# Substitutions in a nanobody against an LprI-like protein

The target is the lysozyme inhibitor LprI-like N-terminal domain-containing protein from Enterobacterales.

Target sequence: MRRILAVILLYSSFSHSADICHNITTSDQVASCSESKKDLADEYLNKQYSALLSKVNSAYMNDEFLKQEFVKNIKVAQRDWIKFRDSNCQLYSFQIDNKSPAYQTTFNECVAKMSEARGKELAELSGNI

Starting nanobody, numbered sequentially along the chain: QVQLQESGGGLVQAGGSLRLSCAASGSISSIVAAGWYRQAPGKQRELVAAIYSDGSTSYANSVKGRFTISRDNAANTVYLQMNSLKPEDTAVYYCNVDPPPRSSGDDDYWGQGTQVTVSS

Co-folded model of the target and the binder:
């Protein structure tokens, strides 16, 4: 009995950690996959944010005062947006038990969707400089 | 979480040089920007130099040509080379690292500061 239970637990743990988004069978795996999707959207957003700062640096090379003001305003706007995003995504997950995997899935999918859309907004801003 | 430790400040005569170092407790290779700020007594904190993820740099007009910012991602360290120092460069110098914005706890990381005093 103990040997069979240990083998089952080992197979379950090993299988779940190896196939986060490709072979989902549990709520914990759905939540882990949603975190991966959130992380990819955050990487896209961070790429667009970094590109915007670099664009301002090059476009304002001849006016250090205005450059630094624009950079400051971009940083403020982005930090305020992150606070809004996280508060907004809490609304979508409010009715879900915050200790359940479904809470994490709902929150992470909201964050991923908002972060991708924000990255496109920052890319548009960068294109207009 | 990244912790920053500045070093290299001190007392120097006008015309002298100092090199500030900012050692990070974690990787800085993925950060958006790093920079040096300074605050003199009775003044607001001001940006001195920044280095961006693409390796481009920015400098306050008062330090252009005299200061150089750089970073070494393998050493997780940001540097400020300060040449031709003037008494008006006297301030506490702070290292700042702007991490990728990932969550609502996304404030910049700041060092505790290192004093630079330039005597005439």
């Amino acid at each position: 009995m103990r040997r069979i239970l240990a083998v089952i637990l080992l197979y379950s743990s090993f299988s779940h950690s190896a196939d986060i988004c490709h072979n989902i069978t549990t709520s914990d795996q759905v939540a882990s996959c949603s975190e991966s999707k959130k992380d990819l959207a955050d990487e896209y957003l961070n790429k667009q944010y970094s590109a915007l700062l670099s664009k301002v640096n090059s476009a304002y090379m001849n006016d250090e005062f205005l450059k630094q003001e624009f950079v400051k305003n971009i940083k403020v706007a982005q930090r305020d947006w992150i606070k809004f995003r996280d508060s907004n995504c809490q609304l979508y997950s409010f009715q879900i038990d915050n200790k359940s995997p479904a809470y994490q899935t709902t929150f992470n999918e909201c964050v991923a969707k908002m972060s991708e859309a924000r990255g496109k907004e920052l890319a548009e801003l960068s294109g207009n400089i | 979480q990244v912790q920053l430790q500045e070093s290299g400040g001190g007392l120097v005569q006008a015309g002298g040089s100092l090199r500030l170092s900012c050692a990070a407790s974690g990787s800085i290779s993925s950060i958006v920007a790093a920079g040096w700020y300074r605050q003199a007594p009775g003044k607001q904190r001001e940006l001195v130099a920044a280095i961006y993820s693409d390796g481009s740099t920015s400098y306050a007009n008062s330090v252009k040509g005299r200061f150089t910012i750089s970073r070494d991602n393998a050493a997780n360290t940001v540097y400020l080379q300060m040449n031709s120092l003037k008494p008006e460069d006297t301030a506490v110098y702070y290292c700042n690292v702007d991490p990728p914005p990932r969550s609502s706890g996304d404030d910049d990381y700041w060092g505790q500061g290192t004093q630079v005093t330039v005597s005439s």

All structures and binding effects described here are model predictions, and none should be taken as an experimental finding.

## Round 1: P100L

Given P100L, the model would expect weaker binding than with the starting design. The proline, in the nanobody's CDR3 loop, rests against target N46, and leucine does the same, so the contacts do not explain the drop. Proline restricts the backbone, and replacing it may loosen a loop that needs to hold its shape. The starting design remains the running best.

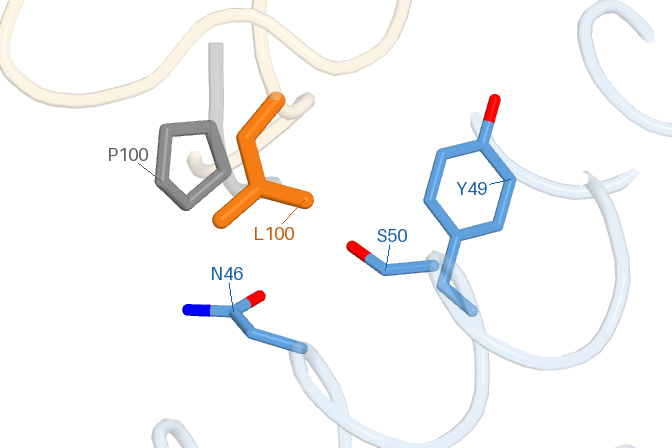
P100L is shown near target N46, Y49 and S50, with the old side chain in gray, the new one in orange and target residues in blue. Only one of the repeated predictions is pictured each time, with dashes for its possible hydrogen bonds; only those that persist from model to model count as bonds in the text.

## Round 2: P100D+D108N

Binding-wise, the P100D+D108N variant is predicted to be severely impaired. In the running best, CDR3 residue P100 lies against target N46, while D108 forms a salt bridge with target R79. The variant cannot be placed on the target with confidence, so its contacts are unknown.

Aspartate removes the proline's rigidity, and asparagine removes the charge needed for the salt bridge. Either could be costly, but their effects cannot be separated here. Neither substitution is kept.

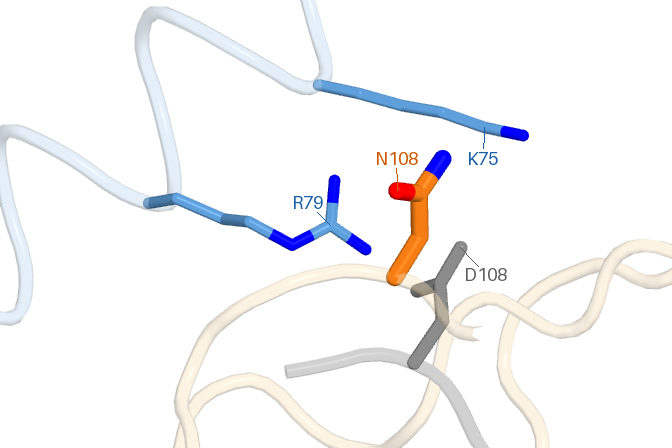
D108N is shown with target K75 and R79.

## Round 3: D108E

Note on D108E: predicted binding goes up sharply. This CDR3 position keeps its negative charge, but its salt bridge moves from target R79 to target K75. Glutamate is one methylene group longer than aspartate, and that reach probably lets it pair more comfortably within this positively charged patch. Even a conservative substitution can change which partner a charge finds. The D108E variant becomes the running best.

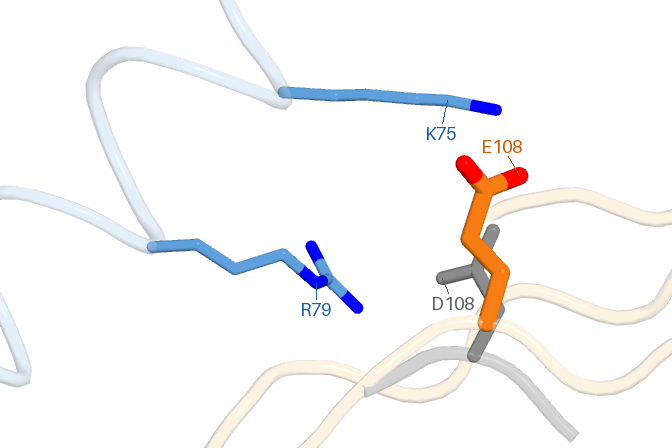
D108E is shown beside target K75 and R79.

## Round 4: D54F+Y59D

Given D54F+Y59D, the model would expect binding to be greatly diminished. In CDR2, D54 forms a hydrogen bond with target S54. Phenylalanine cannot make that bond and instead lies against target S50, A51 and S54. Y59 only grazes target E64, and the aspartate replacing it only grazes target M61.

The whole nanobody also shifts. Its V32, L47 and Y52 lose their packing against target L53, Q68 and N57, respectively. Its V32 and R45 gain backbone hydrogen bonds to target S50 and Q68, but its E46 ends up near target E64, where the two negative charges should repel. The altered pose plausibly accounts for the loss, though it cannot be traced to one substitution. Both are dropped.

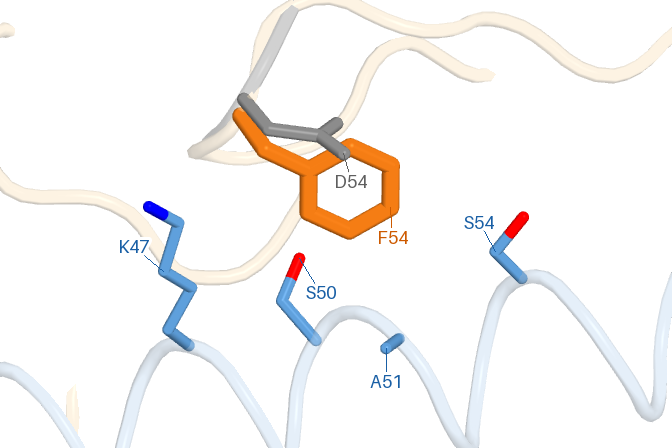
D54F is shown with target K47, S50, A51 and S54, with the old binder laid onto the new pose.

## Round 5: A33I

Binding-wise, the A33I variant is predicted to be improved. The alanine in CDR1 scarcely reaches target K75, whereas isoleucine packs against target L53. A larger hydrophobic side chain may fill space that alanine leaves open.

Elsewhere, the nanobody's D54, S58 and P100 gain packing against target S54, K67 and Y49, respectively, while S58 gives up a hydrogen bond to target E64. The benefit may therefore reflect a better fit across several loops. A33I joins D108E in the running best.

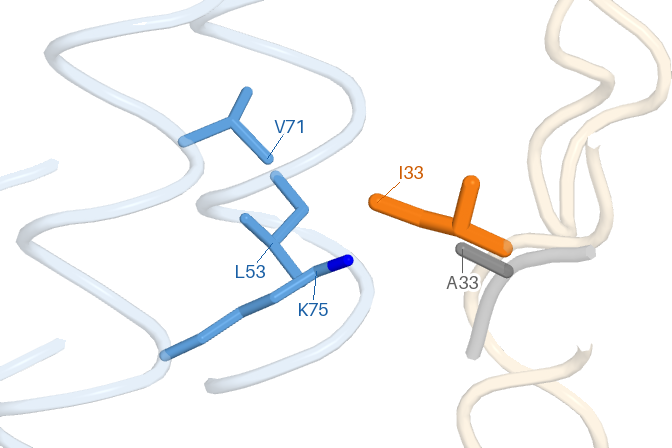
A33I is shown among target L53, V71 and K75.

## Round 6: I31A+V32A

Note on I31A+V32A: binding is expected to go up. Both substitutions shrink CDR1 side chains. Position 31 has no consistent contact with the target before or after. At position 32, valine touches target Y49, S50 and L53, and alanine retains only the first two.

Meanwhile, nanobody Y52 gains packing against target S54, and nanobody S53 forms a hydrogen bond to that same serine. Nanobody D98 gains a hydrogen bond to target Y49 but loses a salt bridge with target K75, and nanobody S58 leaves target K67. A slimmer CDR1 may allow the neighbouring loops to settle more favorably, although neither alanine can be credited alone. Both enter the running best.

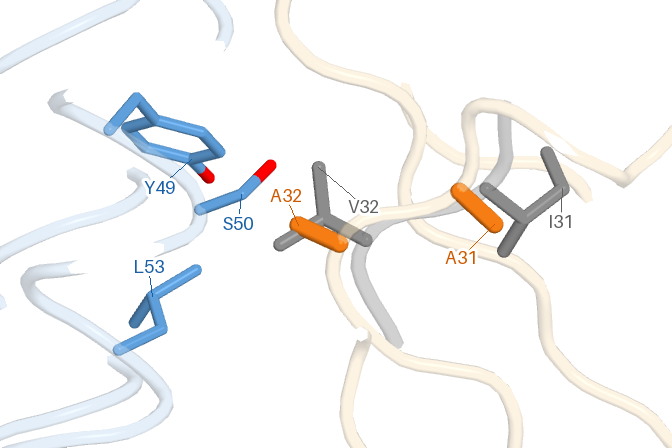
I31A and V32A are shown with target Y49, S50 and L53.

## Round 7: I33L

Given I33L, the model would expect essentially unaltered binding. Leucine gives up isoleucine's packing against target L53 and only brushes target V71 and K75, while nanobody S58 regains contact with target K67.

This refines the reading of round 5. Since the contact with target L53 can be lost without a clear penalty, hydrophobic bulk at this CDR1 position may matter more than any one partner. The running best keeps I33.

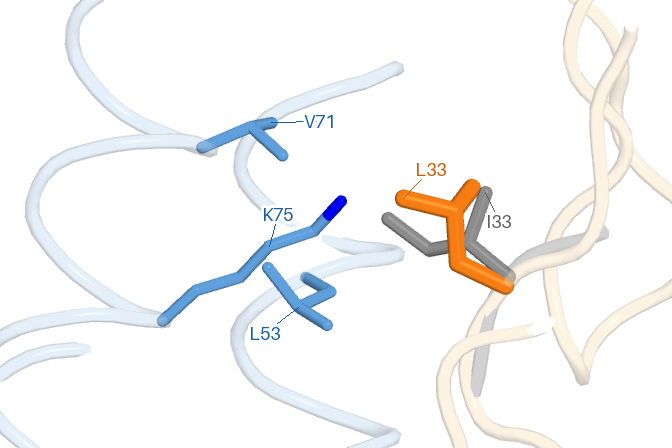
I33L is shown among target L53, V71 and K75.

## Round 8: E108W

Binding-wise, the E108W variant is predicted to be impaired. The CDR3 glutamate both packs against target K75 and forms a salt bridge with it. Tryptophan keeps the packing and extends it to target V76, but has no charge to pair with the lysine.

Nanobody I33 and S104 gain contacts with target K75 and K83. However, nanobody Y52 and S53 lose their hold on target S54, nanobody P101 loses target Y49, and nanobody R102 approaches the similarly charged target K38. Together with round 3, this suggests that a well-placed negative charge is worth more here than a large aromatic surface. E108 stays.

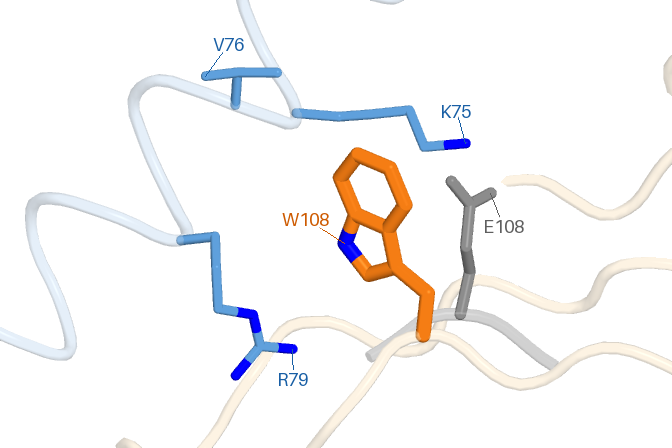
E108W is shown with target K75, V76 and R79.

## Round 9: Y59F

Note on Y59F: predicted binding stays about where it is. This substitution removes a hydroxyl group from a CDR2 residue at the edge of the interface. Tyrosine and phenylalanine both make only glancing contact with target E64, so the hydroxyl appears to contribute little. The running best keeps Y59.

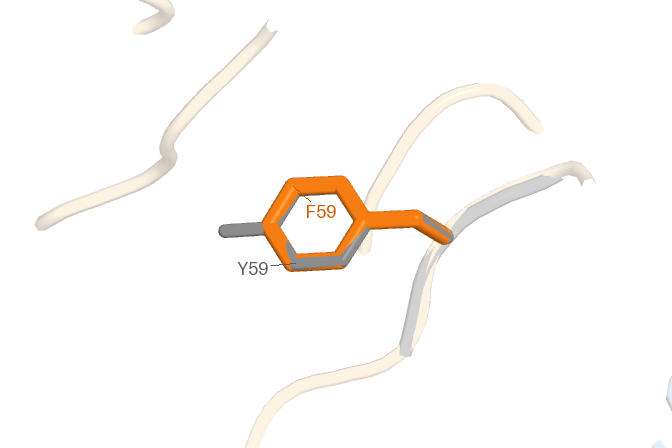
Y59F is shown with no target residue close enough to be drawn.

## Round 10: T57S

Given T57S, the model would expect much the same binding. This CDR2 residue forms a hydrogen bond to target N57 through its backbone, and serine preserves it. Removing threonine's methyl group probably matters little because the bond does not involve the nanobody's side chain. T57 is retained.

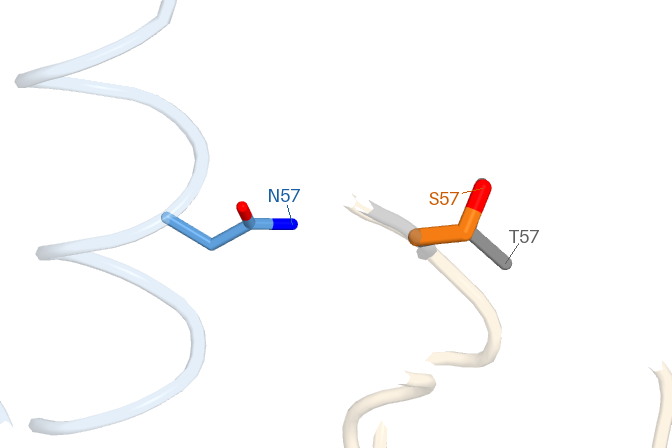
T57S is shown next to target N57.

## Round 11: Y52W+D54F

Binding-wise, the Y52W+D54F variant is expected to be weaker. In CDR2, Y52 packs against target L53, S54 and N57. Tryptophan keeps L53 and N57 and reaches target K67 and V71, but loses target S54. Phenylalanine at position 54 also leaves that serine, touching target A51 instead. Nanobody T57 loses its backbone hydrogen bond to target N57.

Two larger rings may disturb the loop's fit along the target helix. D54F has now appeared in two variants with weaker predicted binding, which makes it suspect, but each time it comes with another substitution. Neither change is carried forward.

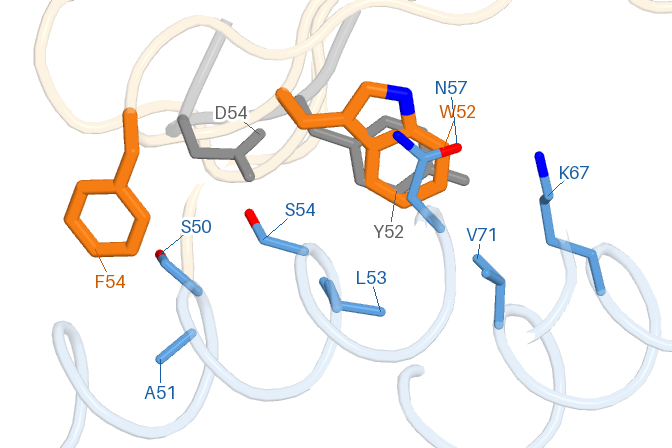
Y52W and D54F are shown with target S50, A51, L53, S54, N57, K67 and V71.

## Round 12: A32Y+R102Y

Note on A32Y+R102Y: predicted binding goes down steeply. Tyrosine at CDR1 position 32 keeps alanine's contacts with target Y49 and S50, adds packing against target N46 and L53, and forms a hydrogen bond to target N46. At CDR3 position 102, the backbone hydrogen bond to target R85 survives the substitution.

Elsewhere, nanobody Y52, S53 and D54 all lose contact with target S54. Nanobody S53 bonds to target S50 instead, and nanobody S58 touches target K67. A bulky residue at 32 may push CDR2 out of place, which would agree with round 6, but losing the arginine could also contribute. More contacts at one position need not mean a better interface. The running best keeps A32 and R102.

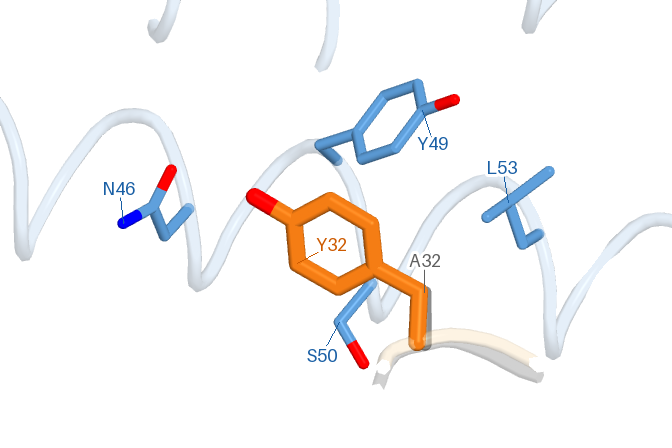
A32Y is shown with target N46, Y49, S50 and L53.

## Round 13: S103D

Given S103D, the model would expect little change in binding. The CDR3 serine lightly touches target I82, R85 and D86. Aspartate places a negative charge near target D86, which should be unfavorable. However, nanobody R102 gains a salt bridge with target D42, and nanobody S104 trades packing against target D86 for a hydrogen bond to it. These effects may roughly cancel. S103 stays.

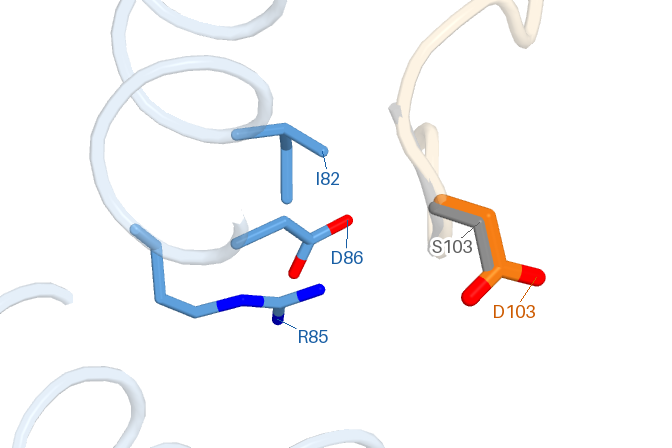
S103D is shown near target I82, R85 and D86.

## Round 14: Y59R

Binding-wise, the Y59R variant is predicted to be about unchanged. Arginine could in principle pair with target E64, but like tyrosine it only skims that residue, and no salt bridge forms. Nanobody S104 loses its packing against target D86 without evident cost. As in round 9, this CDR2 position seems too peripheral to offer a gain, and Y59 is retained.

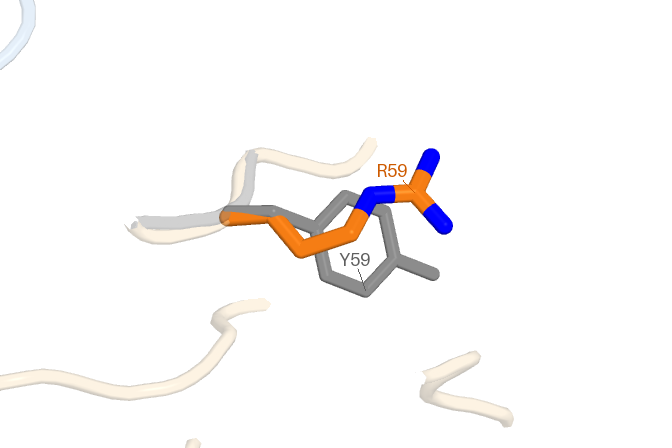
Y59R is shown with no target residue near enough to be drawn.

## Round 15: D107A

Note on D107A: binding is expected to stay roughly level. The CDR3 aspartate forms a salt bridge with target R79, which alanine hardly touches. That bridge may be dispensable because nanobody D98 also pairs with the same arginine. The running best keeps D107.

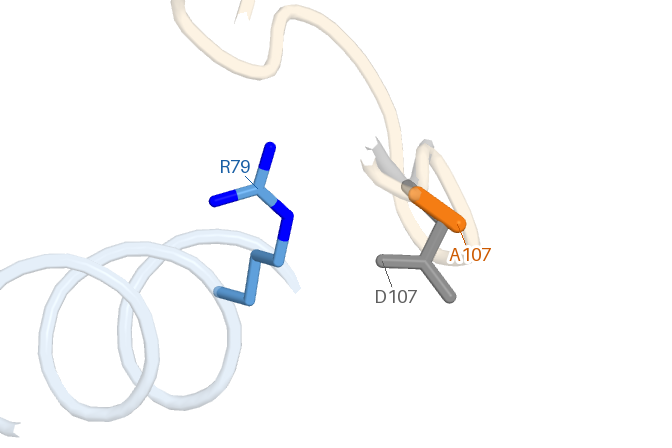
D107A is shown beside target R79.

## What this target wants from a binder

The best design overall is the one from round 6, carrying I31A+V32A+A33I+D108E. Its modelled interface is confident, and its predicted binding is far better than that of the starting nanobody.

Final sequence: QVQLQESGGGLVQAGGSLRLSCAASGSISSAAIAGWYRQAPGKQRELVAAIYSDGSTSYANSVKGRFTISRDNAANTVYLQMNSLKPEDTAVYYCNVDPPPRSSGDDEYWGQGTQVTVSS

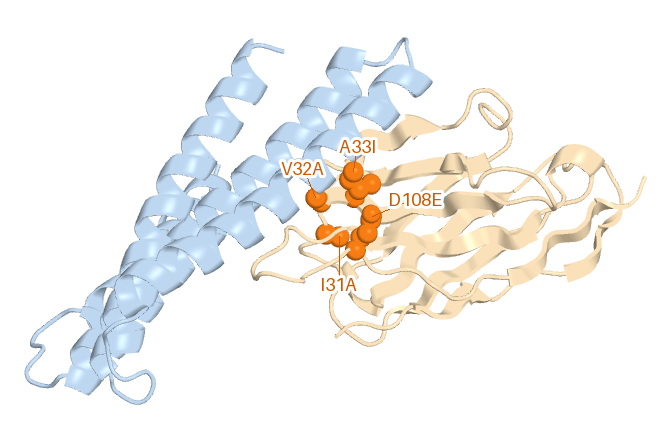
The whole final complex is shown with the target in pale blue, the nanobody in pale orange and the side chains that differ from the start as orange spheres.

The predictions favor acidic CDR3 side chains facing the target's K75 and R79. Glutamate at 108, paired with K75, gives the largest gain. Nanobody D98 pairs with R79 and forms a hydrogen bond to target Y49, while the charge at 107 appears optional. Nanobody P100 and P101 supply packing around target N46, Y49, Q78 and I82, and the backbone at 102 and 104 bonds to target R85 and D86.

In CDR1, the predictions favor small residues at 31 and 32, tested as a pair, beside isoleucine or leucine at 33. In CDR2, they favor keeping Y52 against target L53, S54 and N57, with small polar residues at 53, 54, 56 and 57 along target S54 and N57. Framework L47 adds packing against target Q68. Position 59 tolerates phenylalanine or arginine, and 103 tolerates aspartate, without predicted benefit.

The predictions argue against replacing P100 or giving up the negative charge at 108. They also discourage larger aromatic residues at 32, 52 and 54, although that evidence comes only from combined substitutions. In several of the variants predicted to be weaker, a new ring gains local contacts while CDR2 loses its fit against the target.